Interviewer: How does a nanobody grip a site where greasy methionines and exposed strand backbone lie among charged side chains? That is the problem posed by this copper-binding protein from Burkholderiales.

The target is: MSIIKFLALSIFTAAAFHTAIAADHSMSATASASANSTNSDMTDGEVKKIDKSANKITLKHGDIKNLDMPGMTMVFRLKDPAVLDTFKVGDKVKFKAEKADGAIFATEIQVAK

The starting nanobody is: QVQLVETGGGLVQAGGSLRLSCAASGNIRRIYYMGWYRQAPGKQRELVAAIIDGRKIEYADSVQGRFTISRDNAKNAVYLQMNSLTPEDTAVYFCNAIVSTSDDPDDFEDYWGQGTQVTVSS

Modelled complex:
């Protein structure tokens, strides 16, 4: 008898964007409601090396909490090789990482600032 | 260059035990991850056991309580003690490590061994 435990799927943002303010939008109000975008599951990194032929990027990064990985310089694999064309050595990036098949993949990687 | 060499595979009857060894050679500076995956015919490769950052141990649910992973830091080696083996444990067992070397001491990279066959007869 096997019991399959459901993974509690964590988060959804039902961003019910509420537009009850029917828009006197001519105001030049700068909403300084900068999102509290604590990308706690994203990691800061710096591109140290790019190997397009091997689909790899070397990042000097901070702690990666979902992997219990301390800050280090690490070779990451990518699933989409076209992503490497958007980076150069020295770029500051934000990324998510996952471990698959004994390798570490960078996902959702993007230039920071 | 880093090489991983597995030993200790073989044929064993159900209920028996085997001990696998994996030694990493080369100019290894640090080991972040070292452990074992396995692949049975017609199945995807799956994690068996690993030691992460020298301290944290993970096991697949299917081997929990039967297999024990350990590490010898002086030899850059890991061992897998496999007890209470069943035919479902039949697979090629691969050593996997994430290490840095003296040549690129800031760069960690994954490495794989060639694999060792474990066959459990009923």
């Amino acid at each position: 008898m096997s019991i399959i435990k459901f993974l509690a799927l964590s988060i959804f943002t039902a961003a019910a964007f509420h537009t009850a303010i029917a828009a006197d939008h001519s105001m030049s109000a700068t909403a300084s409601a900068s999102a509290n975008s604590t990308n706690s599951d994203m990691t800061d990194g710096e591109v140290k090396k790019i190997d397009k032929s091997a689909n790899k990027i070397t990042l000097k990064h901070g702690d990666i909490k979902n992997l219990d990985m301390p800050g280090m310089t690490m070779v990451f694999r990518l699933k989409d090789p076209a992503v490497l064309d958007t980076f150069k050595v020295g770029d500051k990036v934000k990324f998510k990482a996952e471990k698959a098949d004994g390798a570490i993949f960078a996902t959702e990687i993007q230039v920071a600032k | 260059q880093v090489q991983l060499v597995e030993t200790g595979g073989g044929l064993v009857q159900a209920g028996g035990s085997l001990r696998l060894s994996c030694a990493a050679s080369g100019n290894i500076r640090r080991i972040y991850y070292m452990g074992w995956y396995r692949q049975a015919p017609g199945k995807q490769r799956e994690l068996v056991a690993a030691i992460i950052d020298g301290r944290k141990i993970e096991y697949a649910d299917s081997v929990q309580g039967r297999f024990t992973i350990s590490r010898d830091n002086a030899k850059n080696a890991v061992y897998l003690q496999m007890n209470s083996l069943t035919p479902e444990d039949t697979a090629v067992y691969f050593c996997n490590a994430i290490v840095s070397t003296s040549d690129d001491p800031d760069d960690f990279e994954d490495y794989w061994g060639q694999g060792t066959q474990v066959t459990v007869s009923s």

Designer: The structures and binding effects discussed here are all computed, and none is measured. Numbering runs sequentially along each chain, not by an antibody scheme. At the start, the binder's CDR3 lies along a target strand, with Phe108 making backbone hydrogen bonds to the target's Thr73 and Val75. Acidic CDR3 residues pair with the target's Lys49, Lys56 and Arg77, while CDR1 covers a methionine-rich patch.

Interviewer: What does R29Y do in the binder's CDR1?

Designer: It scores level with the starting design. Neither arginine nor tyrosine holds a steady contact with the target, so the change seems to have little to act on. Arg29 stays.

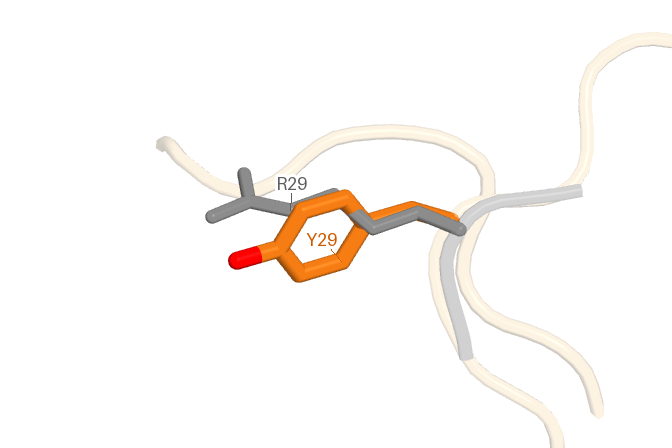
R29Y, with the old side chain gray and the new one orange; target residues, blue in these close-ups, are too distant to be drawn. In every panel, a dashed line is a polar contact in that particular model; the discussion ignores those that don't recur across predictions.

Interviewer: And D110E, in CDR3?

Designer: This variant also scores about the same, and is not kept. The longer acid retains the salt bridge to the target's Arg77 and adds packing on Ala103, but the binder's Glu109 loses its bridge to the target's Lys56. Gain and loss may cancel.

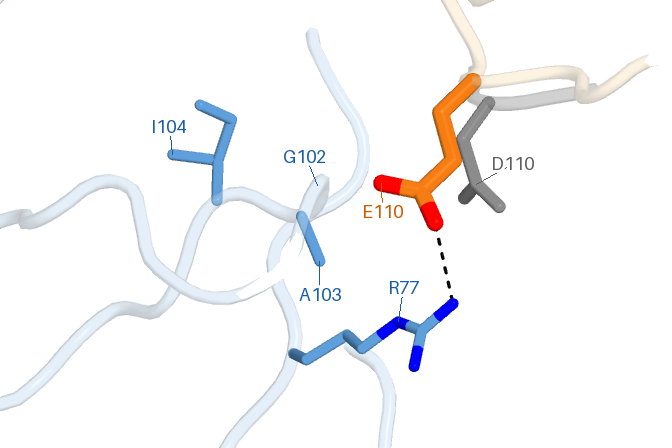
D110E with target residues Arg77, Gly102, Ala103 and Ile104.

Interviewer: What about E109T next door?

Designer: Predicted binding is essentially unchanged, so Glu109 remains. Glutamate pairs with the target's Lys56 and packs on Val75, whereas threonine only grazes Val75. That salt bridge appears dispensable here.

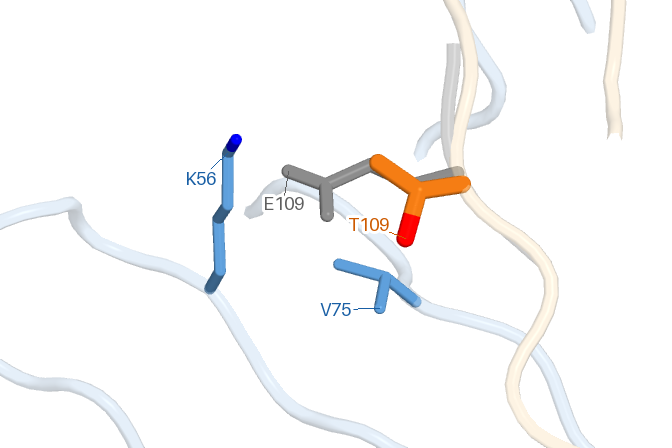
E109T with the target's Lys56 and Val75.

Interviewer: How does Y32M fare in CDR1?

Designer: It scores on a par with the start and is set aside. Tyrosine covers the target's Met69, Pro70 and Met72, while methionine reaches only Met72. The pose shifts, and the binder's Ile98 picks up Met69, perhaps compensating, although its Glu58 approaches the like-charged target Asp68.

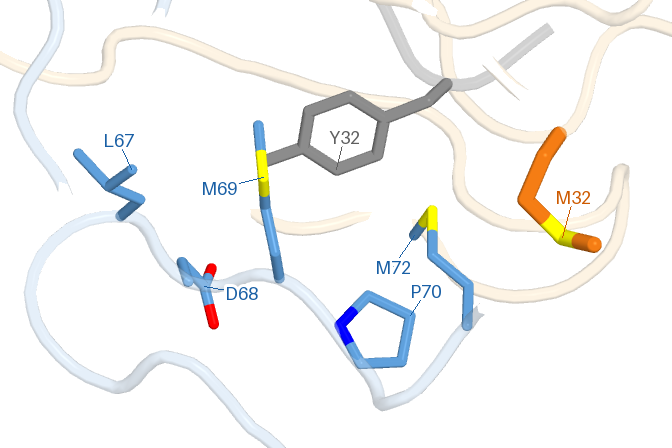
Y32M beside the target's Met69, Pro70 and Met72.

Interviewer: What happens with F108I in CDR3?

Designer: The variant underperforms the start in silico. Besides its backbone bonds, Phe108 packs on the target's Met72 and Met74. With isoleucine, no reliable pose emerges. Methionine sits well against aromatic faces, so I infer that being hydrophobic is not enough.

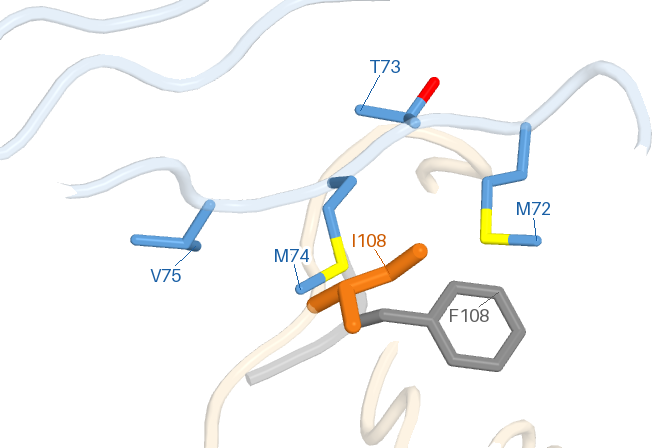
F108I laid onto the earlier pose, with target residues Met72 through Val75.

Interviewer: And Y32S, a small polar residue in CDR1?

Designer: It is expected to be a weaker binder than the start. The complex cannot be modelled with confidence, so serine's contacts are unknown. It plausibly offers too little surface for the target's Met69, Pro70 and Met72, which tyrosine covers.

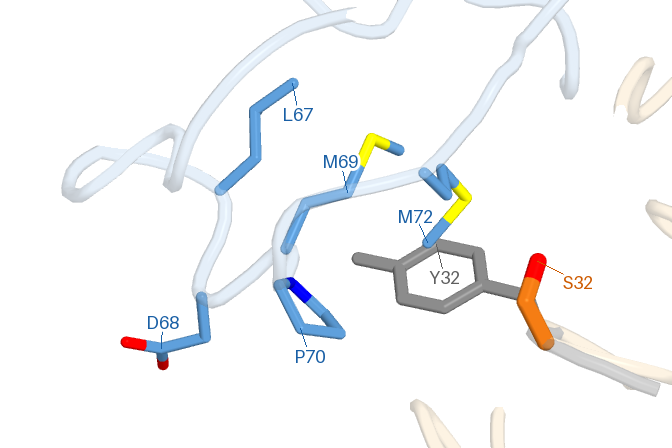
Y32S laid onto the earlier pose, near the target's Met69, Pro70 and Met72.

Interviewer: What does E58I do in CDR2?

Designer: The variant scores much like the start. Neither side chain touches the target consistently, and removing the charge brings no evident benefit. The binder keeps Glu58.

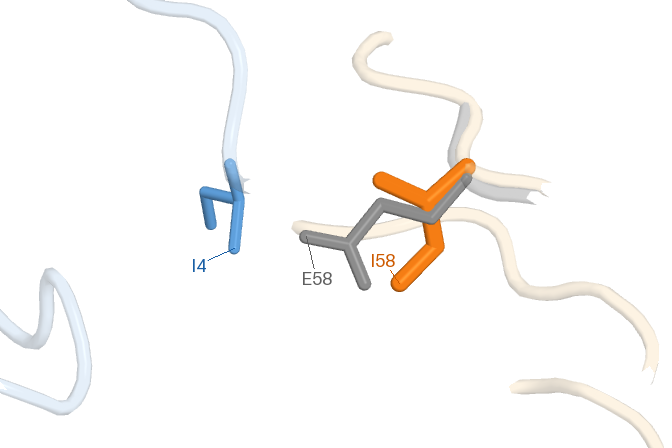
E58I with the target's Ile4, the old binder laid onto the new pose.

Interviewer: What about F108W, a larger ring in CDR3?

Designer: It scores below the starting design. Phenylalanine's packing on the target's Met72 and Met74 gives way to an uncertain pose. Tryptophan may be too bulky to fit while the backbone stays paired, which suggests shape matters as well as aromaticity.

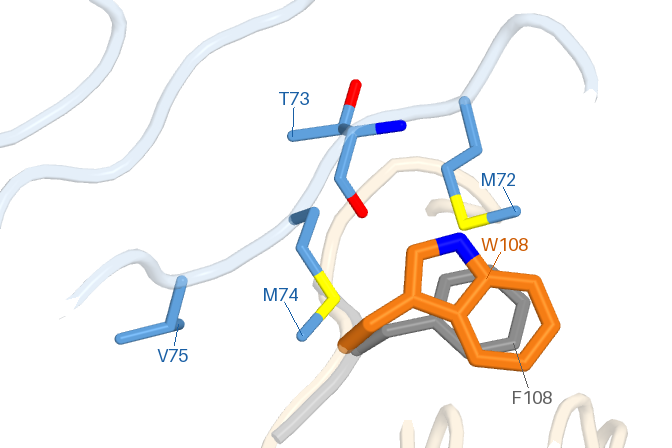
F108W laid onto the earlier pose, with target residues Met72 through Val75.

Interviewer: And D106T, earlier in that loop?

Designer: In silico it is about even with the start, and is not retained. Aspartate's hydrogen bond with the target's Thr73, which involves backbone, dwindles to a light touch, and the binder's Glu58 nears the target's Asp68. That bond seems to contribute little.

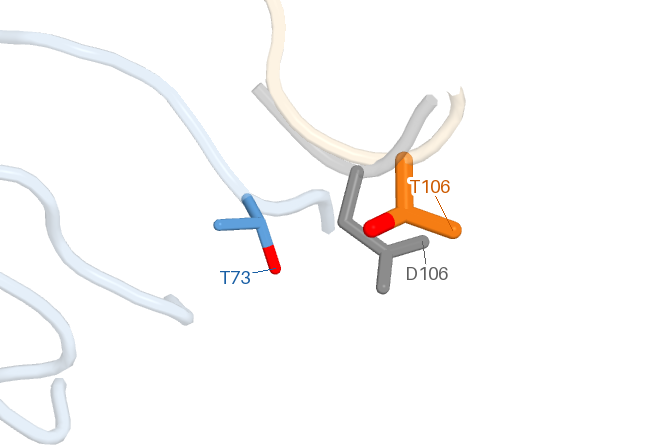
D106T with the target's Thr73.

Interviewer: What does the neighbouring D107V do?

Designer: It outperforms the start in silico by a wide margin and becomes the best design so far. Aspartate forms a salt bridge with the target's Lys49, while valine merely brushes Thr58, Thr73 and Val75. Those light contacts hardly explain so large a gain. Valine favors strand conformations and may steady the paired backbone, and it avoids the cost of stripping water from a charge.

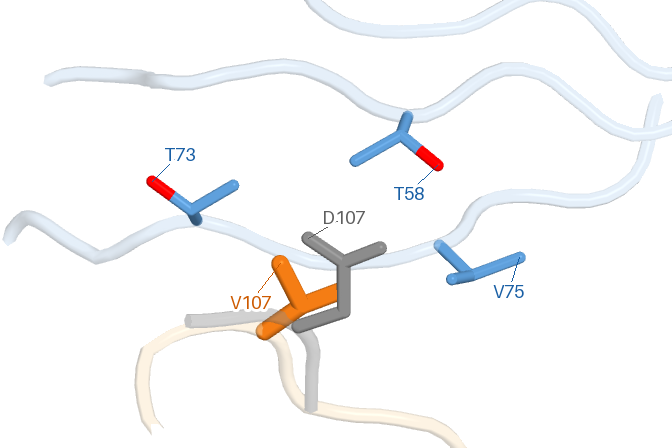
D107V with the target's Thr58, Thr73 and Val75, the old binder laid onto the new pose.

Interviewer: With Val107 in place, what does D110E do?

Designer: Now it scores above the best design so far, and both mutations carry forward. The pose shifts. Where aspartate paired with the target's Arg77, glutamate hydrogen-bonds to the backbone of the target's Ile104 and packs on that residue, which the binder's Ile98 releases. The extra methylene probably supplies the reach. Since this mutation was neutral earlier, its value appears to depend on Val107.

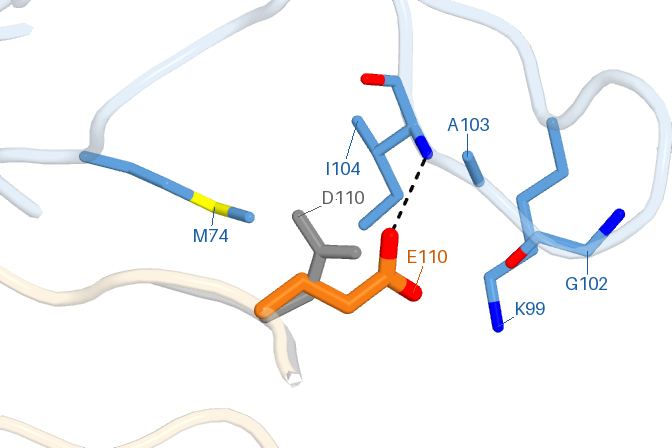
D110E with target residues including Lys99, Ala103 and Ile104, the old binder laid onto the new pose.

Interviewer: How does F108D fare in this CDR3?

Designer: It scores far below the double mutant. In a shifted pose, aspartate keeps phenylalanine's contact with the target's Met72 and the backbone bonds to Thr73 and Val75, and the binder's Val107 gains the target's Thr58. The contacts alone do not explain the drop, but a carboxylate is probably a poor substitute for a ring against methionine.

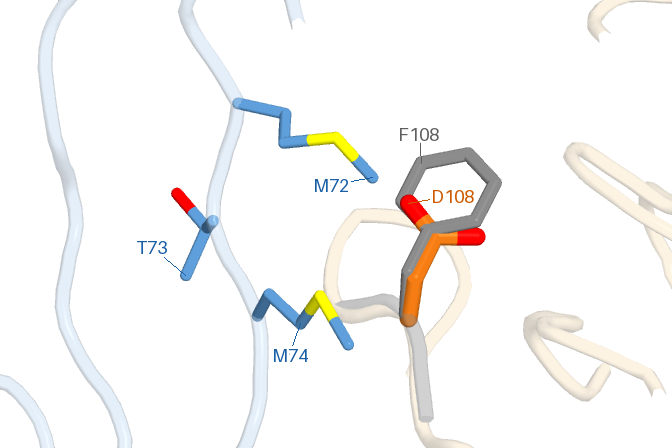
F108D with the target's Met72, Thr73 and Met74.

Interviewer: And E109W, one position along?

Designer: This is expected to be a much weaker binder than the best design so far. Tryptophan packs on the target's Lys56 and Val75 but forfeits the salt bridge. The pose moves, bringing the binder's Asn96 and Glu110 into polar contacts with the target's Lys99. Threonine lost that bridge harmlessly in the starting design, so bulk is the likelier cause.

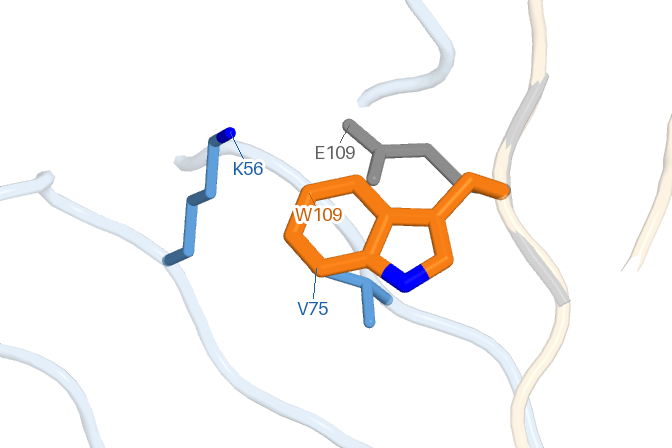
E109W with the target's Lys56 and Val75, the old binder laid onto the new pose.

Interviewer: What about F108V?

Designer: The variant badly underperforms the best design so far in silico. No dependable pose replaces the one in which phenylalanine rests on the target's Met72. As with isoleucine, a branched aliphatic group seems unable to stand in for the flat ring.

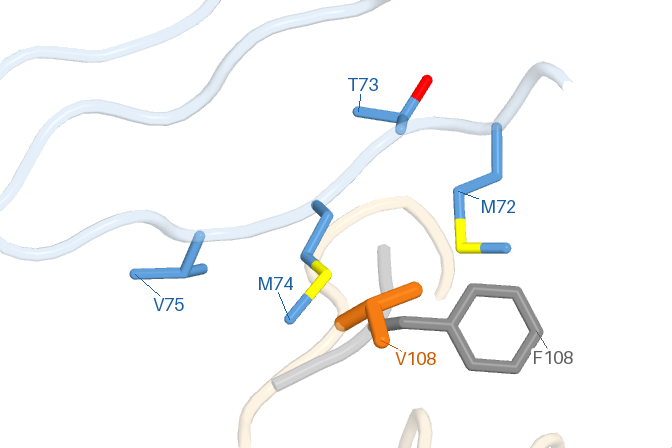
F108V laid onto the earlier pose, with target residues Met72 through Val75.

Interviewer: What happens with V107E in CDR3?

Designer: It scores below the best design so far, so valine stays. Valine packs on the target's Thr73 in that design. Glutamate, in a shifted pose, packs on Thr58 and bridges to Lys49, as the binder's Asp104 now does too. Both acids tried here reach that lysine and both trail valine, suggesting that this exposed pairing is worth less than a small, strand-favoring residue.

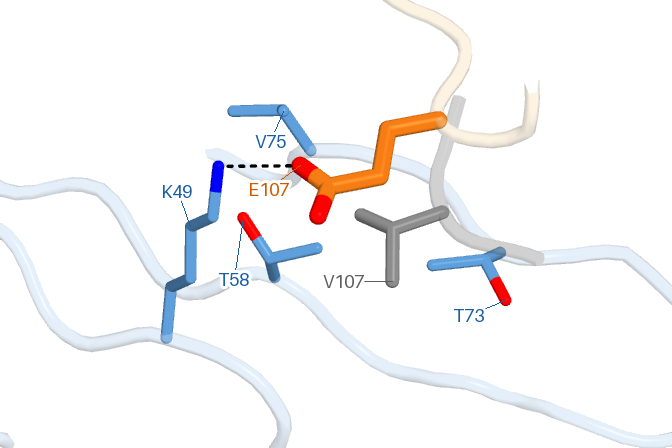
V107E with the target's Lys49, Thr58, Thr73 and Val75.

Interviewer: And F108E beside it?

Designer: A far weaker binder than the best design so far is expected. The pose shifts and the binder's Val107 gains the target's Thr58, while glutamate preserves the Met72 contact and both backbone pairings. As with aspartate, those contacts survive without preserving the outcome, presumably because charge suits this nonpolar spot poorly.

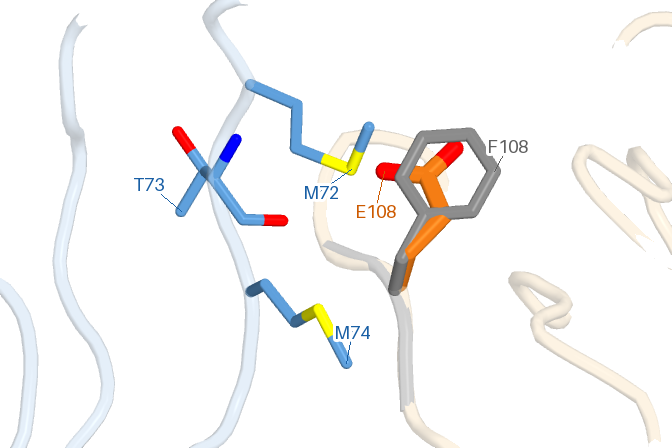
F108E with the target's Met72, Thr73 and Met74.

Interviewer: What does reversing a CDR3 charge with D106K do?

Designer: The variant scores about level with the best design so far and is not adopted. The pose moves, but lysine, like aspartate in this design, only skims the target's Thr73. Acidic, neutral and basic residues all seem tolerated here.

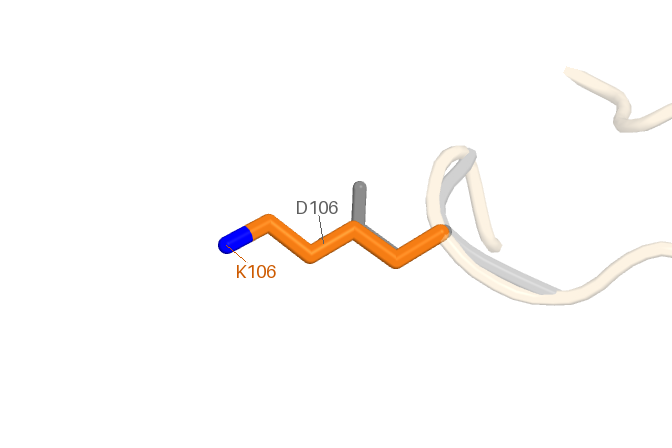
D106K, with no target residue close enough to be drawn.

Interviewer: How does Y32L fare in CDR1?

Designer: It scores far below the best design so far. Leucine keeps the target's Met72 but loses Met69 and Pro70. The shifted pose adds contacts from the binder's Val107, Glu110 and Trp112 to the target's Thr58, Lys99 and Gly102, respectively. Methionine shed the same two contacts harmlessly in the starting design, so its flexibility, the compensating Ile98 contact or the different background may account for the contrast.

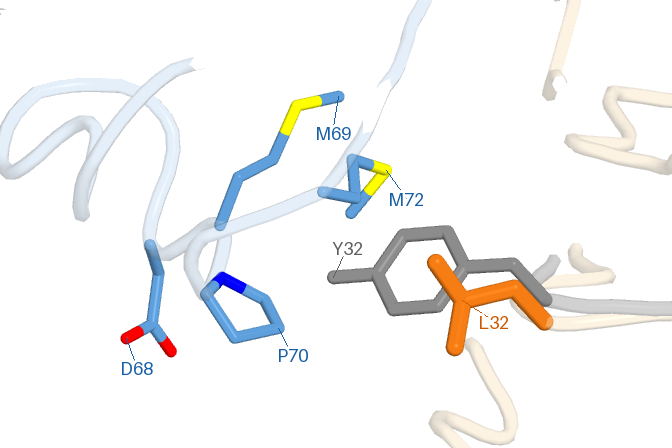
Y32L with the target's Asp68, Met69, Pro70 and Met72.

Interviewer: And N96W, at the base of CDR3?

Designer: In silico it underperforms the best design so far by a large margin. Both side chains make only glancing contact with the target's Lys99. The pose shifts, the binder's Val107 trades the target's Thr73 for Thr58, and its Trp112 bonds to the backbone of the target's Gly102. The bulky ring may disturb the loop, though the contacts do not settle it.

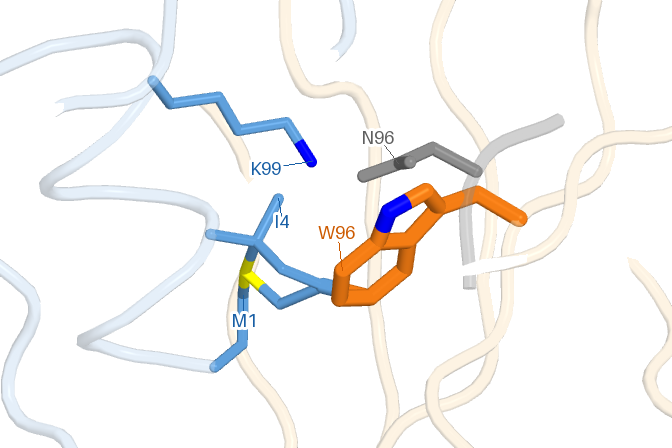
N96W with the target's Met1, Ile4 and Lys99.

Interviewer: Which design comes out best overall?

Designer: The one carrying D107V and D110E. It scores far above the start, and its interface is predicted with confidence.

Its sequence is: QVQLVETGGGLVQAGGSLRLSCAASGNIRRIYYMGWYRQAPGKQRELVAAIIDGRKIEYADSVQGRFTISRDNAKNAVYLQMNSLTPEDTAVYFCNAIVSTSDDPDVFEEYWGQGTQVTVSS

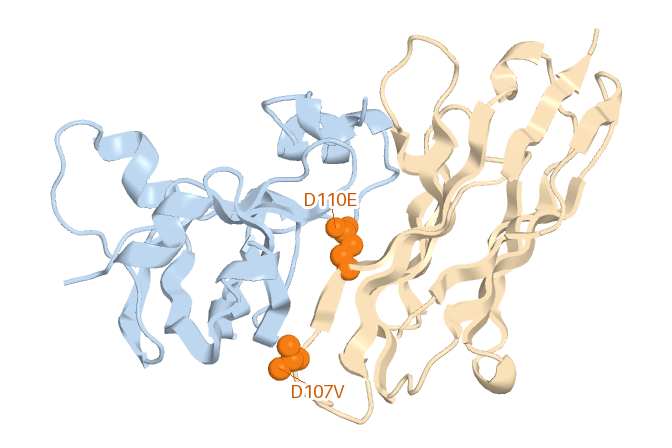
The final complex, with the target pale blue, the binder pale orange and the mutated side chains as orange spheres.

Interviewer: What does this target want from a binder?

Designer: The predictions favor a CDR3 paired backbone to backbone with the target's Thr73 and Val75. At its centre they favor Phe108 against the target's Met72, since aliphatic, acidic and larger aromatic replacements all fall short. Before it they prefer a small, branched, uncharged Val107, and with that present, a Glu110 long enough to reach the target's Ile104 backbone. In CDR1, Tyr32 gives the broadest cover of the target's Met69, Pro70 and Met72, with methionine the only tolerated substitute tried.

Around that core, the binder's Ile98 and Trp112 rest on the target's Met74 and Gly102, and its Tyr37, Lys56 and Glu109 make polar contacts with the target's Lys99, Asp68 and Lys56, respectively. Of these, only Glu109 is varied. Binder positions 29, 58 and 106 appear permissive. The predictions argue against acids at 107 or 108, serine or leucine at 32, and tryptophan at 96, 108 or 109. On this surface, they favor well-fitting side chains around a paired strand over additional salt bridges.